# An antibody Fv against the sulfur carrier subunit of molybdopterin synthase

The target was the molybdopterin synthase sulfur carrier subunit from Gammaproteobacteria.

Target sequence: MIRILYFARLREQLQTDSERLELPADITDIAALSRLLRARGGVWEEAFSGPTLMSAVNQEVANPDTAIADGDEVAFFPPVTGG

Starting Fv, numbered sequentially along its heavy (H:) and light (L:) chains: VH: QVQLVQSGAEVKKPGASVKVSCKAFGYTSTYDYMHWVRQAPGQGLEWVGWIILSSGKAKYAQKFQGRVTMTRDTSISTAYMELSRLRSDDTAVYYCARDNFEKPYSGLDVWGQGTMVTVSS VL: DIQMTQSPSSVSASVGDRVTIACRASQDIFDALNWYQQRPGKAPQLLIYAADKLASGVPSRFSGSGSGTDFTLTINSLQPEDFATYYCQQDFLPGWTFGGGTKLEIK

This is the structural model for those sequences.
Amino acid sequence: MIRILYFARLREQLQTDSERLELPADITDIAALSRLLRARGGVWEEAFSGPTLMSAVNQEVANPDTAIADGDEVAFFPPVTGG
Amino acid sequence: QVQLVQSGAEVKKPGASVKVSCKAFGYTSTYDYMHWVRQAPGQGLEWVGWIILSSGKAKYAQKFQGRVTMTRDTSISTAYMELSRLRSDDTAVYYCARDNFEKPYSGLDVWGQGTMVTVSS
Amino acid sequence: DIQMTQSPSSVSASVGDRVTIACRASQDIFDALNWYQQRPGKAPQLLIYAADKLASGVPSRFSGSGSGTDFTLTINSLQPEDFATYYCQQDFLPGWTFGGGTKLEIK
Repeated sequence: MIRILYFARLREQLQTDSERLELPADITDIAALSRLLRARGGVWEEAFSGPTLMSAVNQEVANPDTAIADGDEVAFFPPVTGG
Repeated sequence: QVQLVQSGAEVKKPGASVKVSCKAFGYTSTYDYMHWVRQAPGQGLEWVGWIILSSGKAKYAQKFQGRVTMTRDTSISTAYMELSRLRSDDTAVYYCARDNFEKPYSGLDVWGQGTMVTVSS
Repeated sequence: DIQMTQSPSSVSASVGDRVTIACRASQDIFDALNWYQQRPGKAPQLLIYAADKLASGVPSRFSGSGSGTDFTLTINSLQPEDFATYYCQQDFLPGWTFGGGTKLEIK
């Protein structure tokens, strides 16, 4: 079980701010998780096909190859703009 | 209803270590994060770090990296924070606080009563 | 690290007053901003989460607003039990930081 968090415009696009997901055995990194979410189609495909999203695992900025495991928290958010 | 009960006050000399415990009563998800936050007398709140109760993975504020270790024992619903090489400016109340896995972005909704750690020569 | 700046550091007010406390983040934190109340000698208590959502049991005279870098806590019709210190706190990346606090004192 992982927790996925969505920030900013993603919340509006996806109409949710978070979800829990039982992690399939073959989903082991951010890239695989992103493809799984995109494959849902509809607004998910739009959100994950658009501008590059940032990600984090357990509150550390991540890249597509960053590993994920049971109990992890994964966040997706748009690129941070200046203040 | 969740309650966090911490171990009692500690008096330590500089250079010693202290280990504070935080026991959960009621309900605690094993996926919850347990945070540690301290407050020096008359001062504000300072985040020390968190531990994921299920995995034991922890993250520490840079200021404490190398001096703090967070652990847990899920069989007794207890989290621990150990701070080593104590200095007088480590004198503070140390709180544990729960981050609820089931309610995202909910802040720290349950706090322990605090543990006073006094470091004096 | 994300720096959180609260203002004012203290405020004097009377029962029934409306009080506003500001919090500014050094970078965009979206709505990942919480507010805590701490009465003297007590642990902090969660007041507002996700910038504008009331925690369970919090009276409706408390409200939060803002997003991005600028956030506000408002207390309408101040009550005697509201004299305390208030902290903002970001839970966005990287890590967690608290504002310096705002002490609300009786005039």

All structures and binding changes described here were predicted by a computational model, and none was observed experimentally.

## CDR-H1 and CDR-L1

Round 1 tried H:Y31N, and binding to the target dropped, per the model. In the parent, the best design so far, H:Tyr31 of CDR-H1 lay against the target's Met1, Asp70 and Gly71 and hydrogen-bonded to Asp70. With asparagine there, the model could not place the binder reliably. Asparagine can form hydrogen bonds, but it was probably too short to cover this patch of loops as the ring had. The parent was kept.

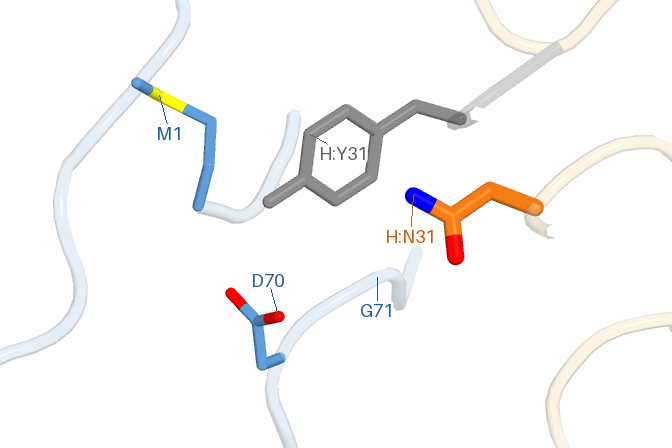
H:Y31N, with the old side chain in gray, the new one in orange, and the target's Met1, Asp70 and Gly71 in blue. In every panel, a dashed line is a polar contact in that particular model; some don't hold up in repeat predictions, and the text doesn't count them.

Introducing L:A32W in round 2 brought a decline in predicted binding. L:Ala32, in CDR-L1, had only grazed the target's Phe7, and the tryptophan variant gave no dependable structure. A large aromatic can pack well beside a phenylalanine if it has room, so the likely reading was that the space here was too tight. Alanine stayed.

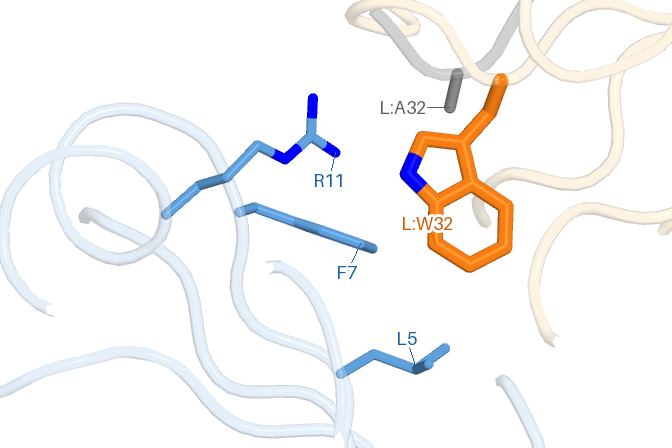
L:A32W beside the target's Leu5, Phe7 and Arg11.

In round 3, the modelled effect of H:Y31L on binding, judged against the parent, was a reduction. Leucine offered a hydrophobic surface for the target's Met1, but it had neither a flat face to lay over Gly71 nor a hydroxyl for Asp70. Its own contacts were uncertain, though the result suggested that hydrophobicity alone was not enough. The swap was dropped.

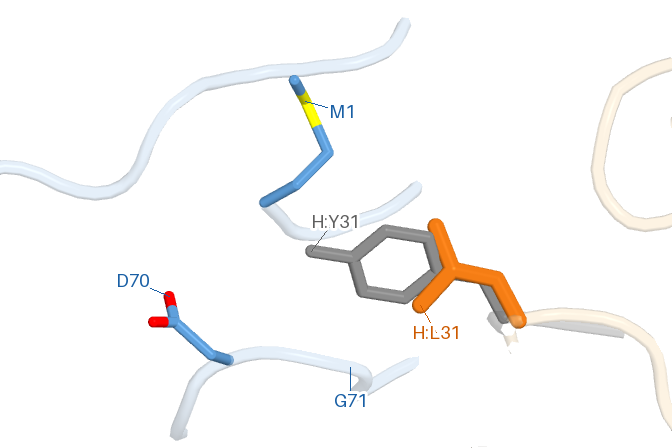
H:Y31L with the target's Met1, Asp70 and Gly71.

Predicted affinity following H:Y31H, in round 4, turned out lower. Histidine combines a flat ring with a hydrogen-bond donor, yet the model found no convincing arrangement for this complex. The smaller ring may have been unable to rest on the target's Met1 and Gly71 while also reaching Asp70, as tyrosine had. Tyrosine remained.

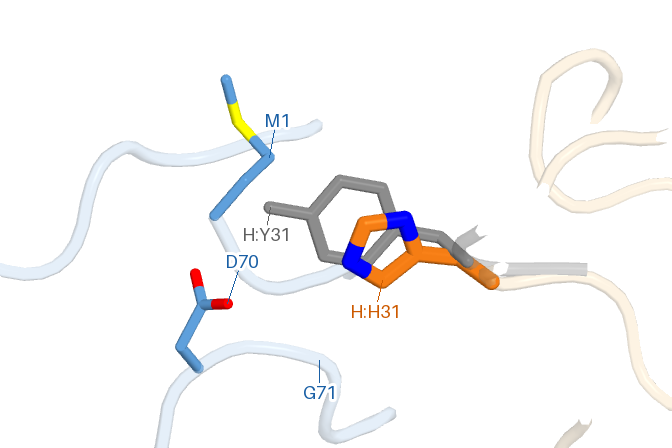
H:Y31H near Met1, Asp70 and Gly71 of the target.

Round 5 tried L:D31Q, and computed binding fell. In the parent, L:Asp31 of CDR-L1 formed a salt bridge with Arg11, on a helix of the target. Glutamine is polar but longer and uncharged, and it left the binding geometry in doubt. Losing the negative charge opposite the arginine was the simplest explanation, and the aspartate was retained.

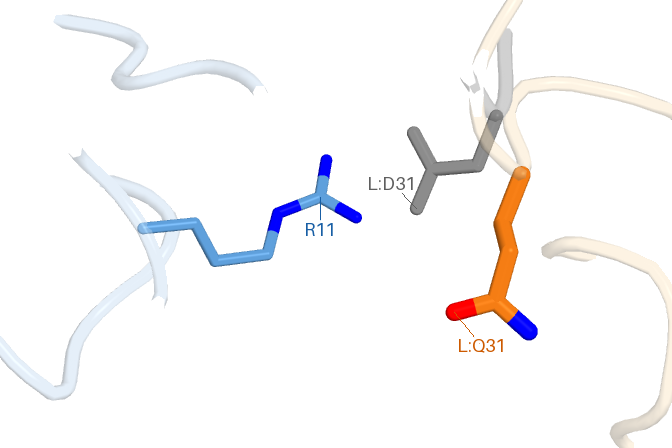
L:D31Q and the target's Arg11.

## CDR-H2, CDR-H3 and the neighbouring CDR-H1

Putting in H:K57H for round 6 gave a decline in modelled binding. H:Lys57, in CDR-H2, had made a salt bridge with the target's Asp72, whereas the variant could not be positioned with confidence. Histidine is shorter than lysine and mostly neutral at physiological pH, so it presumably made a poor partner for the carboxylate. The parent stood.

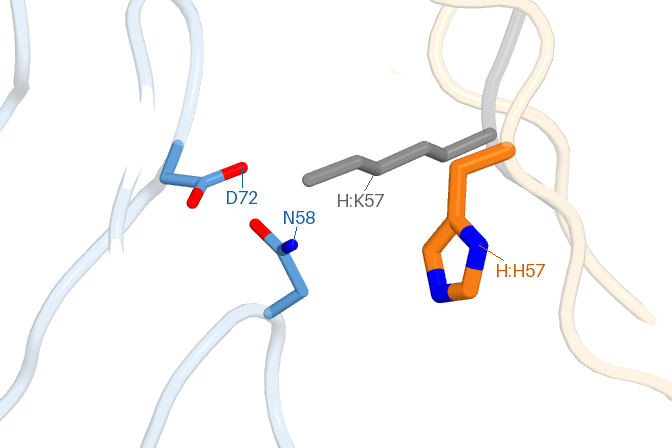
H:K57H with the target's Asn58 and Asp72.

Against the parent, the predicted effect of H:I52L in round 7 was weaker binding. H:Ile52, also in CDR-H2, had rested against the target's Asn58. Leucine has the same size and a similar hydrophobicity but branches one carbon further from the backbone, which hinted that shape mattered here. With no trustworthy structure for the variant, the contacts could not settle the cause. Isoleucine was kept.

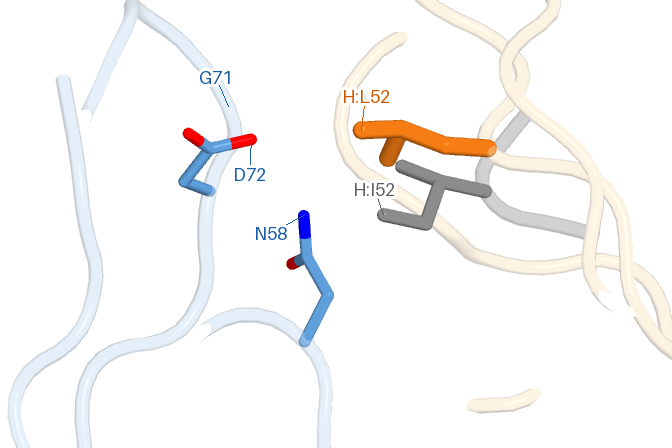
H:I52L alongside the target's Asn58, Gly71 and Asp72.

In round 8, computed affinity after H:F101M came out lower. H:Phe101 of CDR-H3 had nestled among the target's Met1, Ile2, Arg3 and Arg20, with its backbone hydrogen-bonded to Arg3. Methionine could in principle keep that bond, but the model no longer settled on a reliable binding mode. A flexible side chain probably could not replace the broad, rigid ring against the target's N-terminal strand, and the swap was set aside.

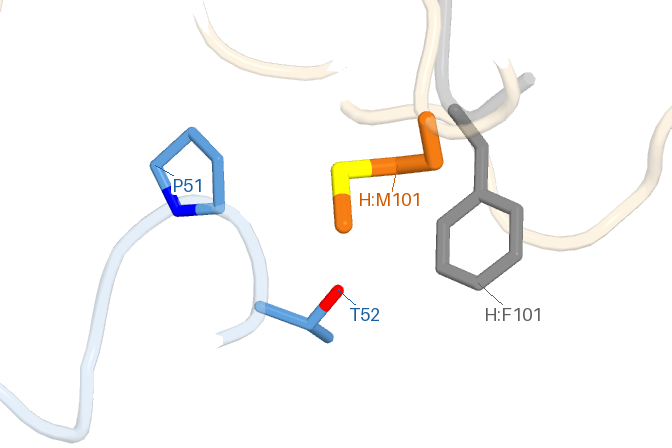
H:F101M, with the old binder laid onto the new pose and the target's Pro51 and Thr52 drawn.

Round 9 tried H:Y31F, and binding weakened, according to the model. Phenylalanine preserved the ring that had covered the target's Met1, Asp70 and Gly71 and lacked only the hydroxyl, yet even this left the pose uncertain. The hydrogen bond to Asp70 therefore seemed important. Taken with asparagine, leucine and histidine, the result suggested a need for a donor held at the far end of a full-sized ring. Tyrosine stayed in place.

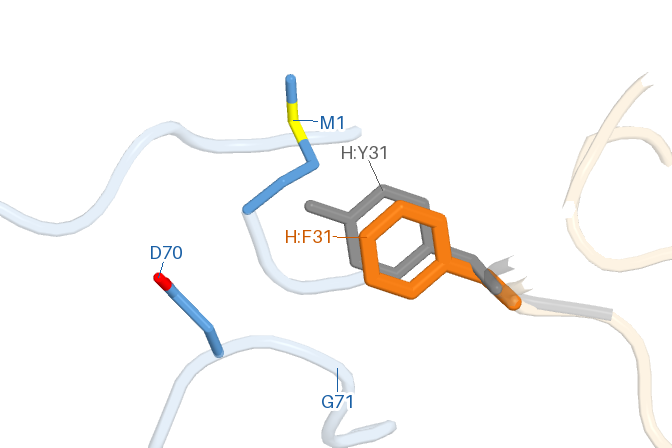
H:Y31F next to the target's Met1, Asp70 and Gly71.

With H:D99F, round 10 produced a decline in predicted binding. H:Asp99 of CDR-H3 had made only glancing contact with the target's Arg3, and the phenylalanine variant yielded no contacts firm enough to interpret. Opposite charges attract without close packing, so the aspartate may have contributed more than that contact implied. The ring could also have crowded the loop. The swap was not kept.

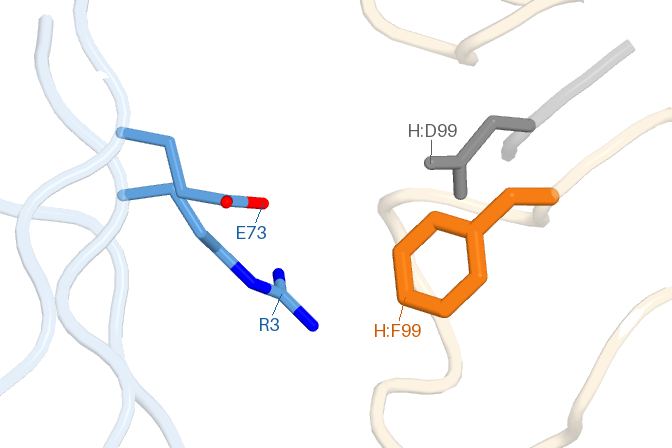
H:D99F with Arg3 and Glu73 of the target.

In round 11, the computed effect of H:Y33R on binding, relative to the parent, was a large improvement. H:Tyr33 of CDR-H1 had hydrogen-bonded to the target's Asn58, and arginine did so too, while bringing its positive charge close to the target's Arg3. In the light chain, the backbone of L:Phe92 gained a hydrogen bond to the target's Gln59, and L:Trp96 lost its packing against that residue.

These contacts did not readily explain so large a gain, particularly with like charges side by side. Perhaps the target's nearby Asp72 and Glu73 made the site hospitable to a cation overall, or perhaps the Fv seated itself a little differently. The H:Y33R design became the parent.

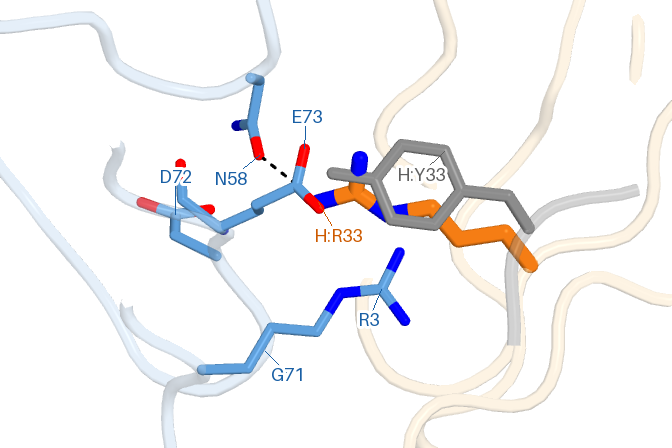
H:Y33R among the target's Arg3, Asn58, Gly71, Asp72 and Glu73.

## CDR-L2 and CDR-L3

Modelled affinity following L:A55Q, in round 12, was essentially unchanged. Neither alanine nor glutamine at this CDR-L2 position made lasting contact with the target, so the added amide apparently had no partner across the interface. The parent went forward without the swap.

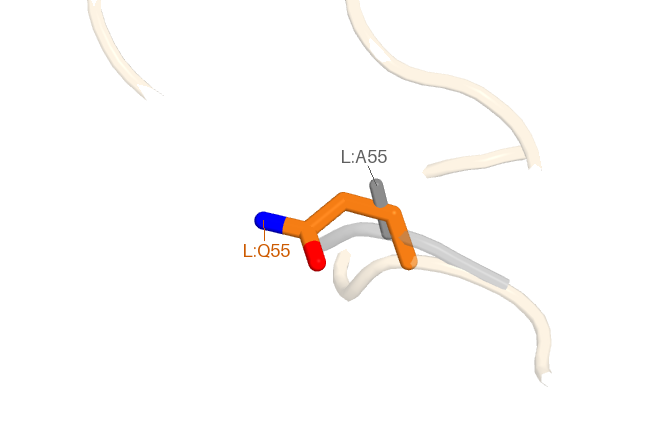
L:A55Q, with no target residue close enough to be drawn.

Round 13 tried L:W96E, and predicted binding rose sharply. In the parent, L:Trp96 of CDR-L3 only brushed the target's Gln59. Glutamate made a hydrogen bond to that glutamine, while the bond from the L:Phe92 backbone to Gln59 disappeared.

A carboxylate is a good acceptor for a glutamine amide, and it plausibly suited this polar loop better than a bulky indole that was doing little packing against it. The swap was carried forward alongside H:Y33R.

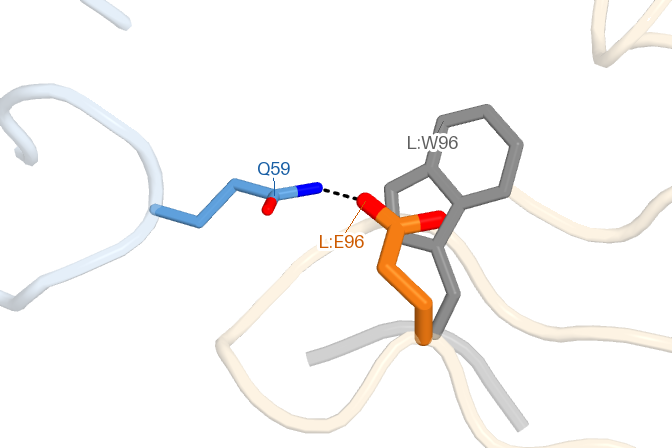
L:W96E and the target's Gln59.

Introducing L:P94G in round 14 gave an improvement in modelled binding. L:Pro94, in the same loop, had leaned against the target's Gln59 and Glu60. Glycine gave up that packing and formed a hydrogen bond between its own backbone and that of Gln59. Proline restricts the main chain and has no amide hydrogen, whereas glycine has one and can adopt many more conformations, which probably let CDR-L3 meet the target's loop directly. This swap joined H:Y33R/L:W96E in the parent.

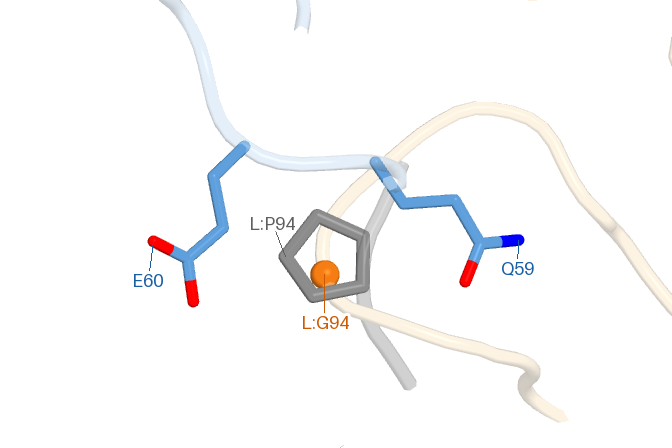
L:P94G beside the target's Gln59 and Glu60.

The predicted effect of L:K53N in round 15, judged against that parent, was about neutral. L:Lys53 of CDR-L2 had no persistent contact with the target, and neither did the asparagine. Removing a positive charge away from the interface seemed to matter little, and lysine was retained.

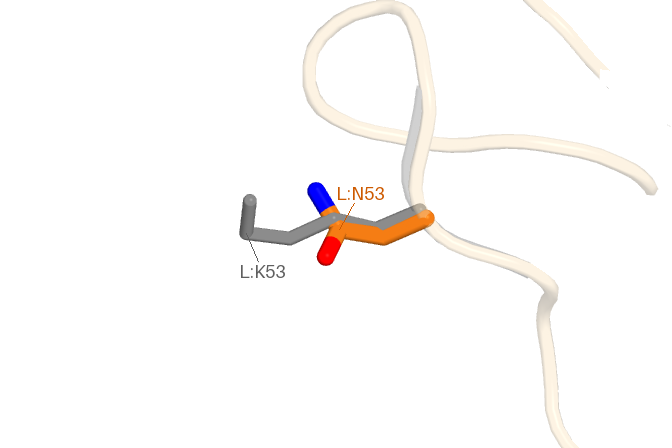
L:K53N, with no target residue near enough to show.

## CDR-H2 at the target's Asn58 and Gln59

In round 16, computed affinity following H:W50N turned out much the same. H:Trp50 had lain against the target's Asn58 and hydrogen-bonded to Gln59, while the smaller asparagine did not consistently reach the target. Elsewhere, H:Arg33 gained a hydrogen bond to the backbone of the target's Gly71, the H:Phe101 backbone gained one to the target's Arg3, and H:Tyr105 lost one to the target's Arg11. Gains and losses may have roughly cancelled. The parent kept its tryptophan.

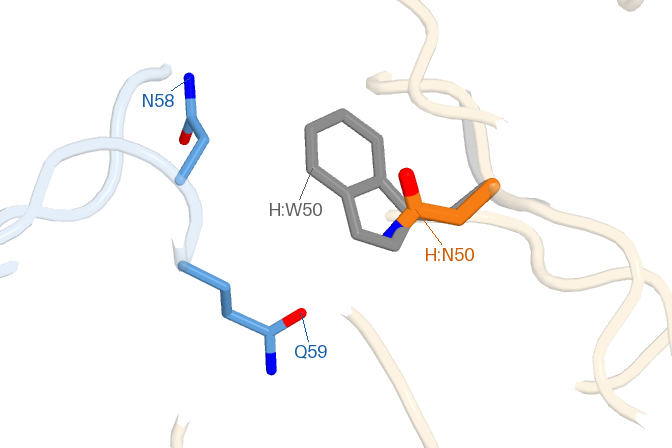
H:W50N with the target's Asn58 and Gln59.

## The interface as a whole

The best design was the one reached in round 14, H:Y33R/L:P94G/L:W96E. It was predicted to bind far better than the starting Fv, and its interface was modelled with confidence.

Final sequence: VH: QVQLVQSGAEVKKPGASVKVSCKAFGYTSTYDRMHWVRQAPGQGLEWVGWIILSSGKAKYAQKFQGRVTMTRDTSISTAYMELSRLRSDDTAVYYCARDNFEKPYSGLDVWGQGTMVTVSS VL: DIQMTQSPSSVSASVGDRVTIACRASQDIFDALNWYQQRPGKAPQLLIYAADKLASGVPSRFSGSGSGTDFTLTINSLQPEDFATYYCQQDFLGGETFGGGTKLEIK

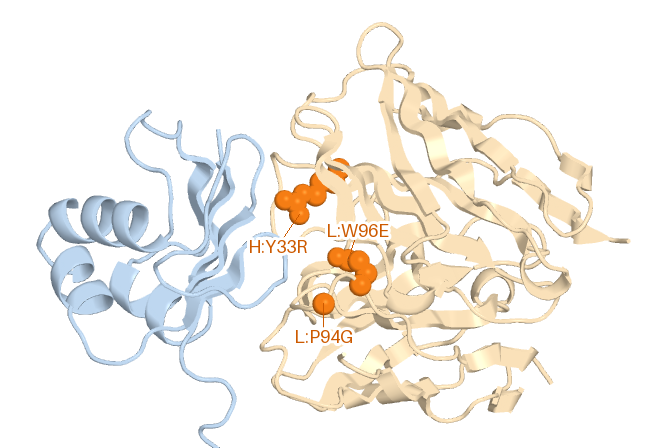
The whole final complex, with the target in pale blue, the binder in pale orange and the side chains changed by H:Y33R/L:P94G/L:W96E as orange spheres.

The predictions favored polar partners for the target's loop from Asn58 to Glu60. H:Arg33 hydrogen-bonded to Asn58, and H:Lys59 paired with Glu60. Between them, Gln59 was held by L:Glu96, H:Trp50 and the backbones of L:Asp91, L:Gly94 and L:Gly95. Arginine at H:33, glutamate at L:96 and a flexible glycine at L:94 each improved modelled binding when added to the parent of the time, whereas the large ring at H:50 appeared dispensable.

Around the target's N-terminus, the model preferred particular aromatics: tyrosine, hydroxyl included, at H:31 and phenylalanine at H:101. H:Tyr105, L:Phe30 and L:Phe92 covered the hydrophobic surface around the target's Phe7, although no swap tested them. The predictions also favored keeping complementary charges, with L:Asp31 opposite the target's Arg11, H:Lys57 opposite Asp72 and H:Asp99 opposite Arg3, all salt bridges in the final complex. H:Glu102 made a similar, untested pair with the target's Arg20.

On this evidence, the changes to avoid were neutralizing those pairs, putting large rings at L:32 or H:99, and assuming that a close chemical relative could stand in for H:Tyr31 or H:Ile52. The CDR-L2 swaps, out of contact with the target, offered no predicted gain. Overall, the model favored a binder that kept its aromatic packing and salt bridges while offering well-placed side-chain and backbone hydrogen bonds to the target's Asn58 and Gln59.